The surface covered by the binder is built from a set of β-strands, their connecting loops and a neighbouring helix. It belongs to an ImmA/IrrE family metallo-endopeptidase from the Bacillus cereus group.

Target sequence: MENLISKYTPTHFEQMISDKFLENGILTLRDMDIDIIAAAFNIEIYYDTFTNSFVDERNGTAIIVLSNNDSVIETKEKFHHELIHILFHKGDQRSMCESMKAQQERDVNTWLPYSMMPLHMLRHFAINDDDILEEACYWFNVDKKFAWDRINKIYQQVHYQISGVI

Starting design, a 70-residue minibinder: MPDVKTPQDAVDWLASQGIDATVDDDPDSEYVTITADDGDRGYARRDDGDLPGALAMIALILVMFARRRQ

Predicted starting complex, target first:
């Protein structure tokens, strides 16, 4: 049975996120636990009334503080937002010009779905499975709309390619 | 515990602890960022319901990072 995701061509950012996870041992769906991801990237998680992150530049370590007041879904979203920021927006970029800085912030928001539902994890799903949305919500801790939006974008690209229209 | 209401309060308190730091409080950024001269930094979300608490925590953590080196 041919998997529709096998025909999908990822964006550079999408592949970059998956490569970063693969390089650091985030390989299977069970690895999507935020405590496992944090440990893989040498990040400590703490809980308080706010969301913060901190970078210890010389030791190559970081801290993410997550809010006690957030749902499981909101907590996962905020974790990935801070994670992408830590991994790809290092301190040596603080002297960037205004246009590069604005582009960097846009890239973080674009990358969130790629971090929360990584392509290399999605390749293990049978895209034509009737239960795909429910399984995605379970494994990735996202709501159905978020999962649908990501999977539908993959579907749309594959259908466009299959049509063969110039 | 530092008495922090503004990002400058955090920087002033860090200076009292021997740590020179700068603030990036760009209204277009999701974050208020405080960066020590050695590159250590903290990010507080601008829309946080307890931004003063987040800024105070940055100040404390940056002192902790600095003291680990001494």
């Amino acid at each position: 049975m041919e998997n529709l995701i096998s025909k999908y061509t990822p964006t550079h950012f999408e592949q970059m996120i998956s490569d970063k996870f693969l390089e650091n041992g985030i390989l299977t769906l069970r690895d999507m636990d935020i405590d496992i991801i944090a440990a893989a990237f040498n990040i400590e998680i703490y809980y308080d009334t706010f969301t913060n992150s901190f970078v210890d530049e010389r030791n190559g370590t970081a801290i993410i503080v997550l809010s006690n007041n957030d749902s499981v879904i909101e907590t996962k979203e905020k974790f990935h937002h801070e994670l992408i920021h830590i991994l790809f927006h290092k301190g040596d970029q603080r002297s960037m010009c205004e246009s590069m800085k604005a582009q960097q912030e846009r890239d973080v928001n674009t990358w969130l779905p790629y971090s929360m539902m990584p392509l290399h994890m999605l390749r293990h799903f049978a895209i034509n499975d009737d239960d795909i949305l429910e399984e995605a919500c379970y494994w990735f801790n996202v709501d159905k709309k978020f999962a649908w939006d990501r999977i539908n974008k993959i579907y749309q690209q594959v259908h466009y390619q299959i049509s063969g229209v110039i | 515990m530092p008495d922090v209401k503004t990002p400058q309060d955090a920087v002033d308190w860090l200076a009292s602890q021997g740590i020179d730091a700068t603030v990036d409080d760009d209204p277009d950024s999701e974050y208020v960022t405080i960066t020590a001269d050695d590159g250590d930094r903290g990010y507080a979300r601008r829309d946080d319901g307890d931004l003063p608490g987040a800024l105070a925590m940055i100040a404390l953590i940056l002192v902790m990072f600095a003291r680990r080196r001494q």

Nothing here is measured in a laboratory: the structures are computed, and each effect is judged from a model's assessment of the predicted interface.

At the start, the binder's third strand pairs with the target strand carrying Ser53 and Val55. Its second helix covers target Phe50 and Phe54, while binder Tyr31 reaches target His81, Glu82 and His85. Each step mutates the working design, the best so far, and is compared with it.

## Step 1: D40E

Binder Asp40, in the third strand, hydrogen-bonds to the backbone of target Glu57 and lies near the like charge of target Asp56. Lengthening it to glutamate is predicted to be severely damaging, and the mutation is dropped. No reliable complex emerges. The extra methylene may spoil the geometry of the hydrogen bond.

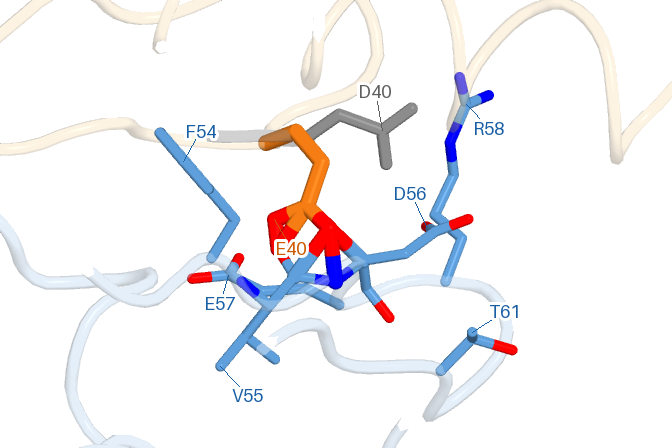
D40E near target Asp56, Glu57 and Arg58, with the old side chain gray, the new one orange and target residues blue. These views use one predicted model apiece and draw its polar contacts as dashes; the text goes by what most predictions agree on, which may be fewer bonds.

## Step 2: M57E

Binder Met57, in the second helix, rests against target Phe50 and Phe54. With glutamate here the design ranks far lower and cannot be placed with confidence. Burying a carboxylate against aromatic rings probably costs hydration and returns little, so methionine stays.

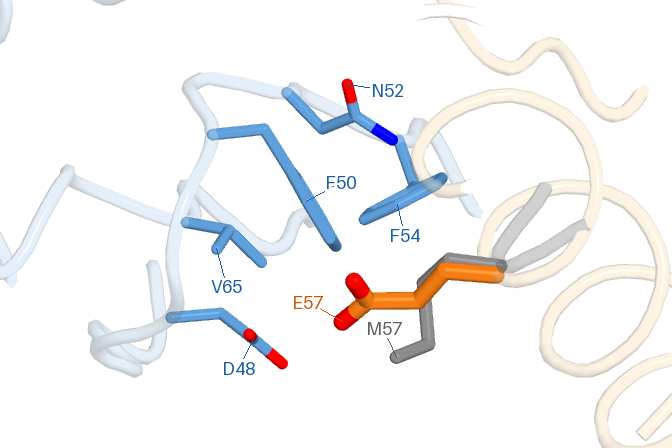
M57E overlaid on the working pose, near target Asp48, Phe50 and Phe54.

## Step 3: F65R

Further along that helix, binder Phe65 contacts target Phe54, Val55, Asp56 and Ile63. Predicted affinity falls sharply with arginine, and the model finds no dependable arrangement. Despite the nearby acid, this largely nonpolar patch seems to prefer a hydrophobic ring, which is retained.

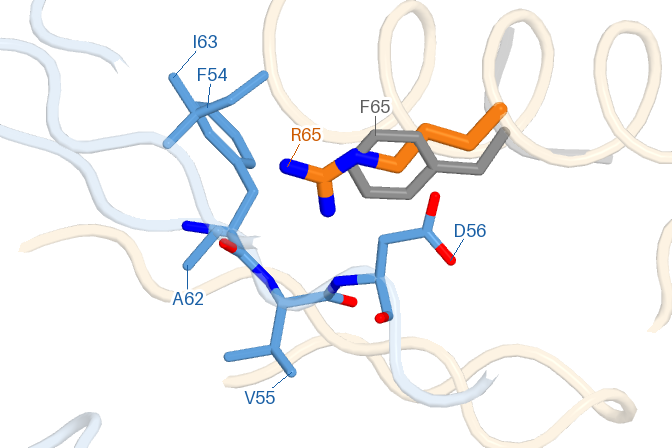
F65R overlaid on the working pose, near target Phe54, Val55, Asp56 and Ile63.

## Step 4: D50E and A54R

Binder Asp50, in a loop, grazes target Thr49 and Phe50. Binder Ala54, in the second helix, sits against target Phe50 and makes a backbone hydrogen bond to target Asn52. The pair ranks much lower and is discarded. The pose is uncertain; arginine could crowd the space that alanine fits, but this step cannot separate the mutations.

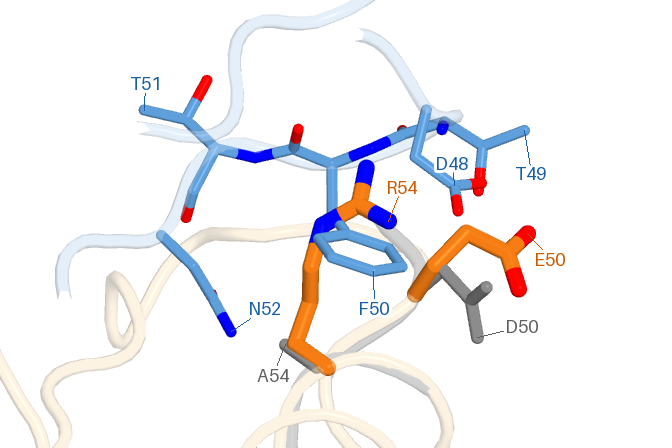
D50E and A54R overlaid on the working pose, near target Thr49, Phe50 and Asn52.

## Step 5: G42V and Y43F

Both positions lie in the binder's third strand. Gly42 brushes target Ser53 and Phe54, while Tyr43 pairs its backbone with target Ser53 and leans on target His85. Together the mutations are predicted to be very damaging, leaving no trustworthy pose, and neither is kept. Added bulk at position 42 or the missing hydroxyl at 43 could be responsible.

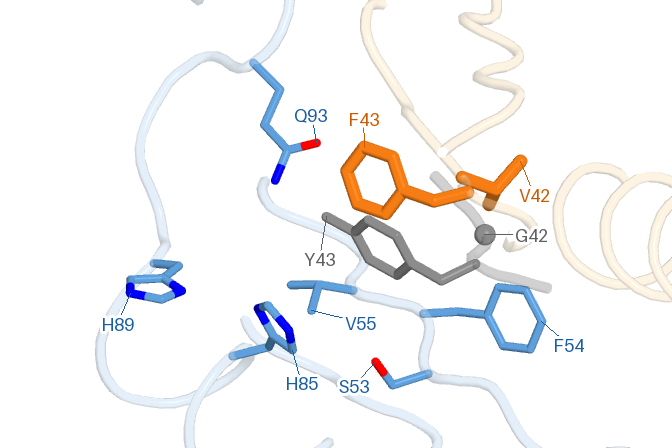
G42V and Y43F near target Ser53, Phe54, Val55 and His85.

## Step 6: A44E

Binder Ala44, next along the strand, has only a glancing contact with target Asn52. Glutamate makes predicted affinity fall steeply, so alanine remains. The binding mode becomes uncertain, which so light a contact does not explain.

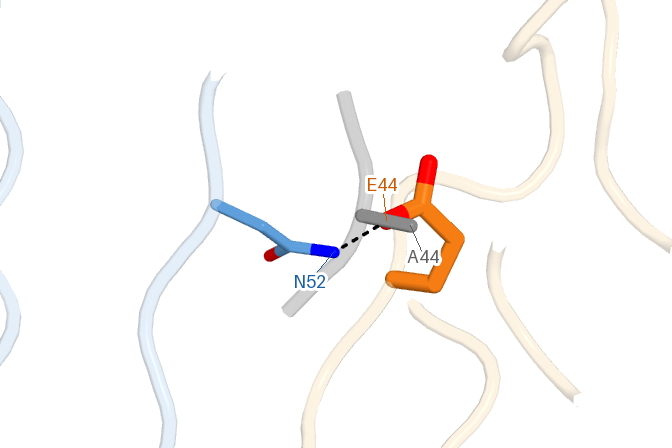
A44E beside target Asn52.

## Step 7: F65H

Histidine puts a smaller, polar ring where binder Phe65 meets target Phe54, Val55, Asp56 and Ile63. The variant ranks far below the working design and is set aside. No convincing complex forms in the model, suggesting that the patch needs hydrophobicity as well as a flat ring.

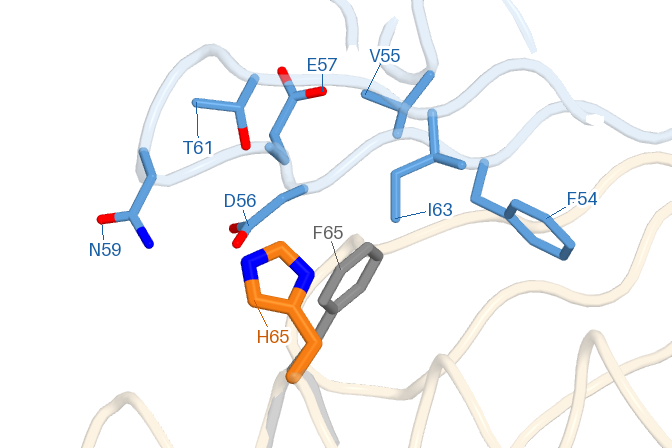
F65H overlaid on the working pose, near target Phe54, Val55, Asp56 and Ile63.

## Step 8: D50E

Binder Asp50, at the fringe of target Thr49 and Phe50, now becomes glutamate on its own. Predicted affinity rises greatly, and this becomes the working design. That points to A54R as the liability in step 4.

Glu50 itself only skims target Phe50 and Thr51, so its contacts do not account for the gain. The whole binder shifts, however. Binder Tyr31 gains packing with target Phe54, and binder Asp38 makes a backbone hydrogen bond to target Arg58. Binder Arg41 loses its backbone pairing with target Val55, and binder Asp40 moves its hydrogen bond from the backbone of target Glu57 to that of Arg58. The benefit probably lies in this new seating, which gives many binder residues different partners.

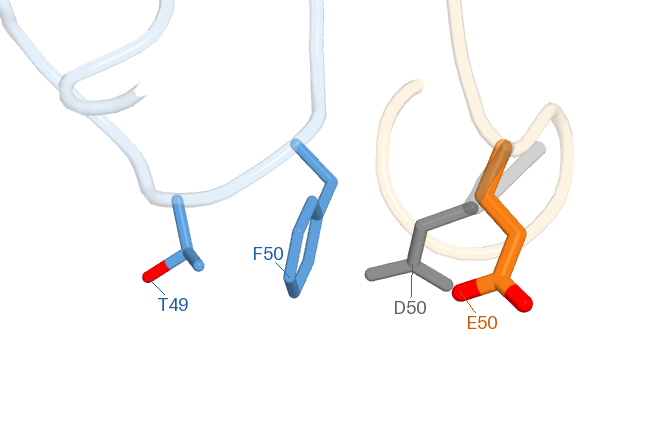
D50E beside target Thr49 and Phe50.

## Step 9: E30D and R68S

Binder Glu30, in a loop, hydrogen-bonds to target His81, and binder Arg68, in the second helix, now forms a salt bridge with target Glu44. Shortening both ranks lower, and the pair is rejected. Asp30 scarcely reaches target His81, Ser68 has no lasting partner, and binder Arg45 loses its salt bridge to target Glu82. Reach probably matters, though the cost cannot be assigned to either mutation.

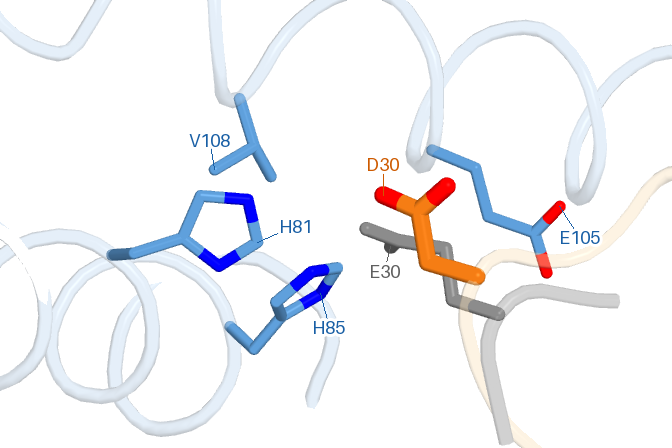
E30D near target His81, His85 and Glu105.

## Step 10: D40R

Binder Asp40 now lies against the like-charged target Glu57 while hydrogen-bonding to the backbone of target Arg58. Reversing its charge is predicted to be highly damaging, so aspartate stays. The model cannot settle on a pose. Since glutamate also failed in the earlier seating, a short hydrogen-bond acceptor may matter more than complementary charge.

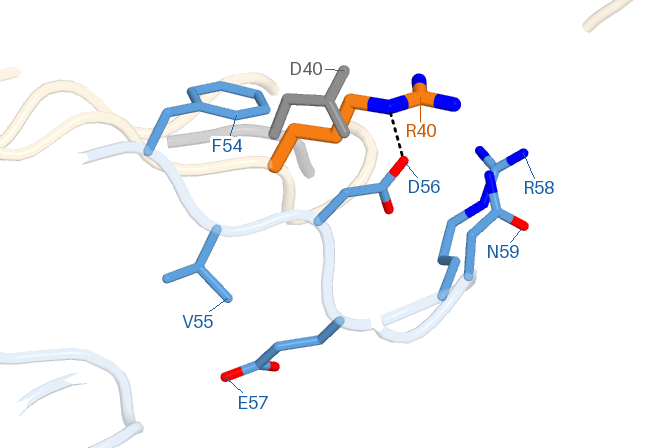
D40R near target Asp56, Glu57 and Arg58.

## Step 11: M57A

In the current pose, binder Met57 lies against target Asp48 and Val65. Predicted affinity falls when it is trimmed to alanine, and the mutation is not adopted. Ala57 hardly touches target Asp48, and binder Leu62 loses contact with target Val55. Together with step 2, this suggests a need for a long, nonpolar side chain.

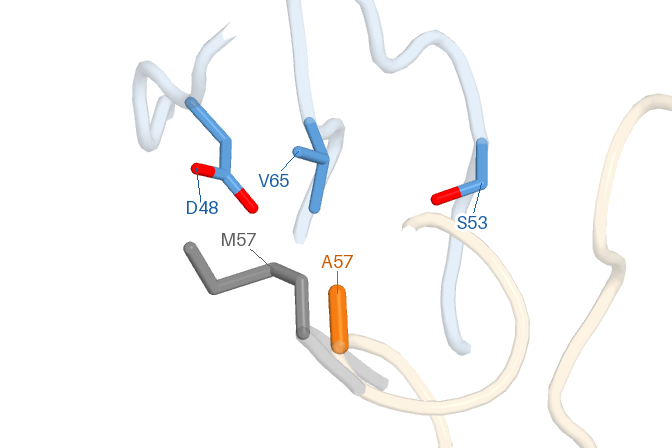
M57A near target Asp48, Ser53 and Val65.

## Step 12: T35D

Binder Thr35, in the second strand, has no persistent contact with the target. Aspartate is predicted to be tolerated, ranking about level, and the working design is unchanged. Asp35 also stays clear of the target, which probably explains the indifference, although binder Arg45 gains backbone pairing with target Asn52.

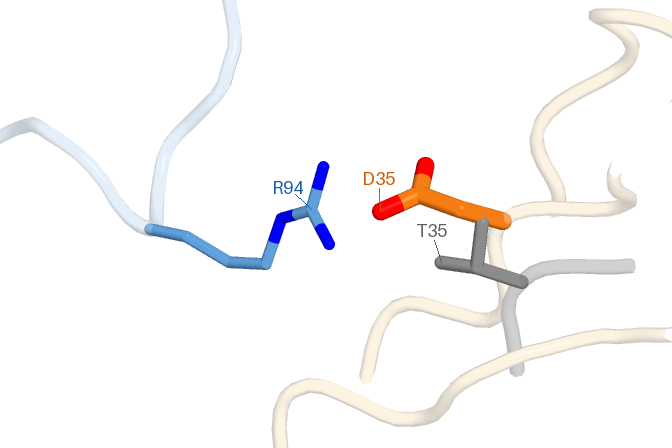
T35D with target Arg94.

## Step 13: T35D and D48I

The mutation at binder Thr35 returns alongside one at binder Asp48, a loop residue that touches target Asn52 and forms a salt bridge with target Lys78. The combination is predicted to be advantageous, and both mutations are carried forward.

Ile48 packs against target Asn52 and Lys78. Binder Glu50 and Arg45 gain backbone pairing with target Phe50 and Asn52, respectively, and binder Ile58 meets target Ser53. Because T35D alone was neutral, D48I is the likely source of the gain. An exposed salt bridge can be worth less than nonpolar contact with a lysine's hydrocarbon stem.

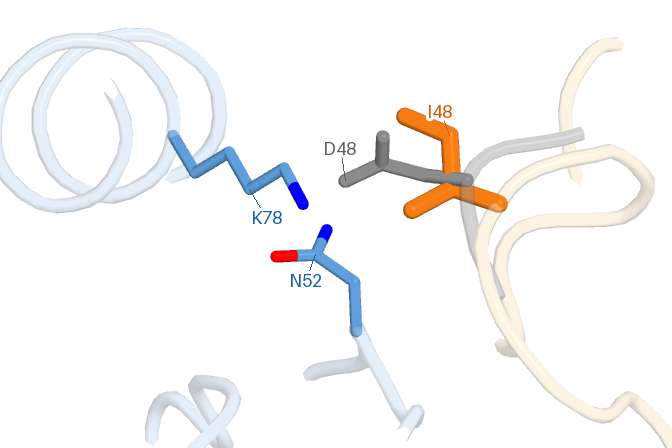
D48I beside target Asn52 and Lys78.

## Step 14: G39P

Binder Gly39, in the third strand, lightly touches target Arg58. Proline ranks far lower, with no credible pose, and is abandoned. Its ring restricts the backbone and removes an amide hydrogen, either of which could distort the entry into the pairing strand.

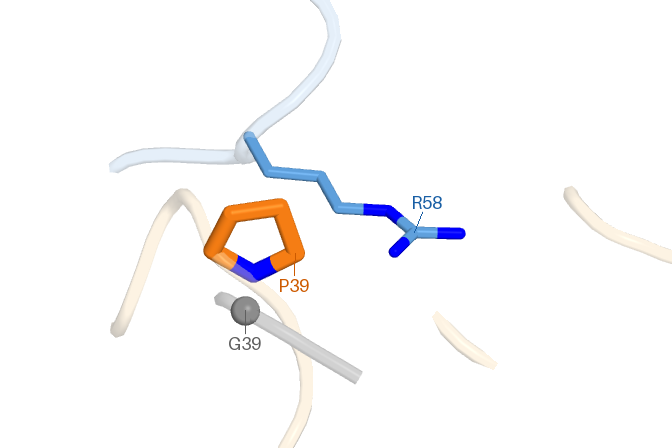
G39P overlaid on the working pose, beside target Arg58.

## Step 15: S29M

Binder Ser29 sits in a loop, just within reach of target Glu105. Methionine leaves predicted affinity essentially unchanged and is not taken up. Met29 rests on target Lys101, but binder Tyr31 loses its hydrogen bond to target His85 and binder Ile58 leaves target Ser53. Gains and losses may simply cancel.

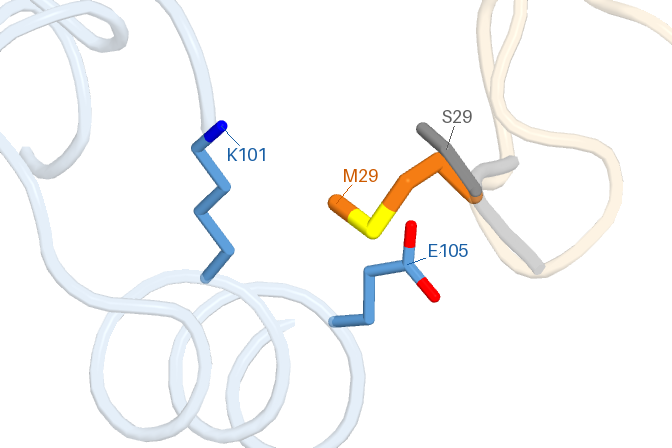
S29M near target Lys101 and Glu105.

## Step 16: D38N

Binder Asp38, in the loop before the third strand, makes a backbone hydrogen bond to target Arg58. The asparagine variant ranks higher and becomes the working design.

That bond survives, and the gains appear elsewhere: binder Arg45 hydrogen-bonds to target Asn52, binder Ile61 meets target Tyr46, and binder Arg69 packs against target Arg58. Removing a negative charge near target Asp56 and Glu57 may ease the approach, though the contacts do not establish this.

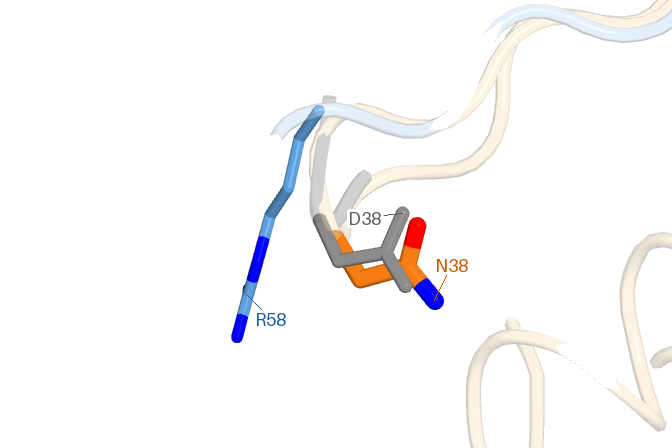
D38N beside target Arg58.

## Step 17: F65H

Histidine is tried again at binder Phe65, whose partners are now target Val55, Glu57 and Ile63. Predicted affinity falls heavily, and phenylalanine is kept. His65 hydrogen-bonds to target Glu57 and still touches Ile63, but lets go of Val55. Farther away, binder Ile48 leaves target Lys78 and binder Glu50 loses its backbone pairing with target Phe50. A new hydrogen bond apparently cannot replace the hydrophobic fit.

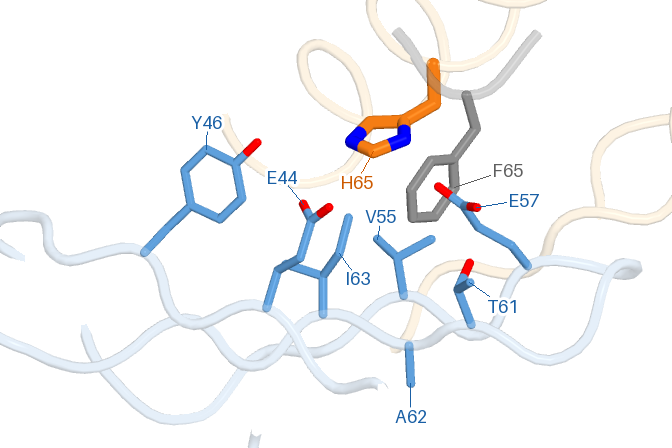
F65H near target Val55, Glu57 and Ile63.

## Step 18: G42N

Binder Gly42, within the pairing strand, makes faint contact with target Phe54 and Val55. Asparagine is predicted to be seriously damaging and is not retained. The complex can no longer be modelled reliably. There may be no room for a side chain here, which would also fit the result with valine in step 5.

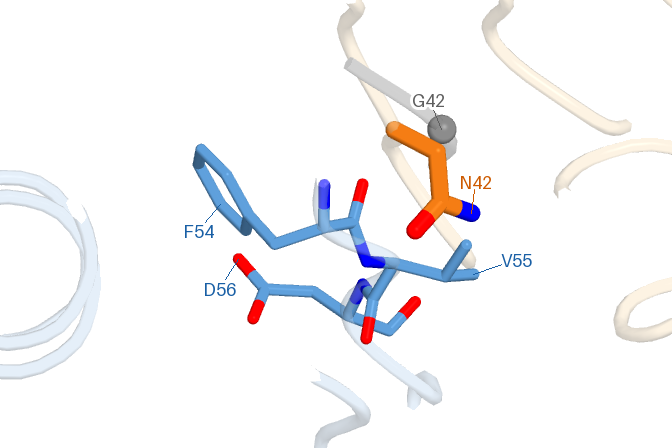
G42N overlaid on the working pose, near target Phe54, Val55 and Asp56.

## Step 19: I61A and F65L

In the second helix, binder Ile61 covers target Tyr46, Val55 and Ile63, while binder Phe65 covers target Val55, Glu57 and Ile63. The double mutant ranks lower and is not carried forward. Ala61 keeps only target Val55, which Leu65 no longer reaches, and binder Arg45 loses its hydrogen bonds to target Asn52. The smaller side chains probably underfill the patch, though their separate shares are unknown.

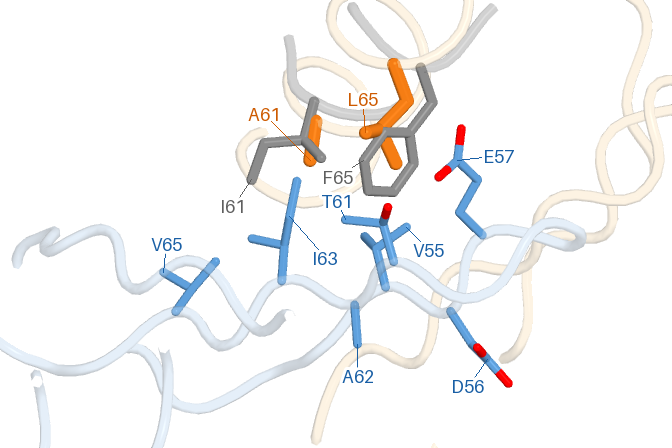
I61A and F65L near target Val55, Glu57 and Ile63.

## What the target wants

The best design overall comes from step 16 and carries T35D, D38N, D48I and D50E. It ranks far above the start, with a confidently predicted interface.

Final sequence: MPDVKTPQDAVDWLASQGIDATVDDDPDSEYVTIDADNGDRGYARRDIGELPGALAMIALILVMFARRRQ

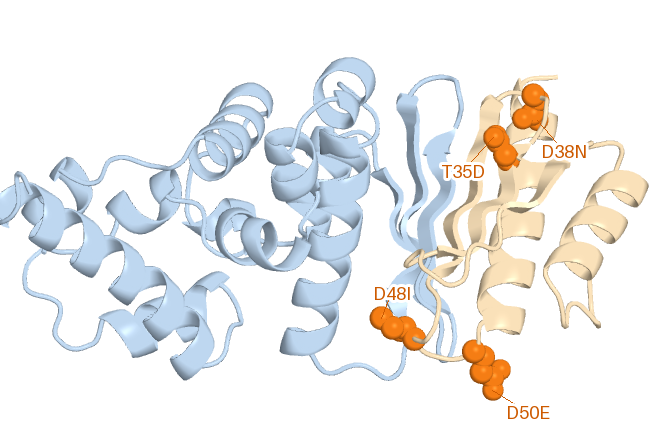
The final complex, with the target pale blue, the binder pale orange and side chains that differ from the start as orange spheres.

The predictions favor a paired strand backed by a hydrophobic helix. Binder Arg41, Tyr43 and Arg45 pair their backbones with target Asp56, Phe54 and Asn52, and binder Glu50 continues the pairing at target Phe50. Around this strand, the binder does best with glycine at 39 and 42, aspartate at 40, alanine at 44 and asparagine at 38.

On the helix, the predictions favor large nonpolar residues: binder Met57 against target Val65, and binder Ile61 and Phe65 over target Val55 and Ile63. In the preceding loop, they favor isoleucine at binder position 48, against target Lys78, and glutamate at 50.

Long polar side chains hold the edges. Binder Glu30 and Tyr31 reach the target's His81, Glu82 and His85 cluster, and binder Arg68 and Arg69 meet target Glu57, with Arg68 also reaching Glu44. Binder positions 29 and 35 appear permissive.

The changes to avoid, by these predictions, are added bulk or proline in the pairing strand, arginine at binder position 54, polar or smaller residues on the helix's hydrophobic face, and shortening binder Glu30 and Arg68 together.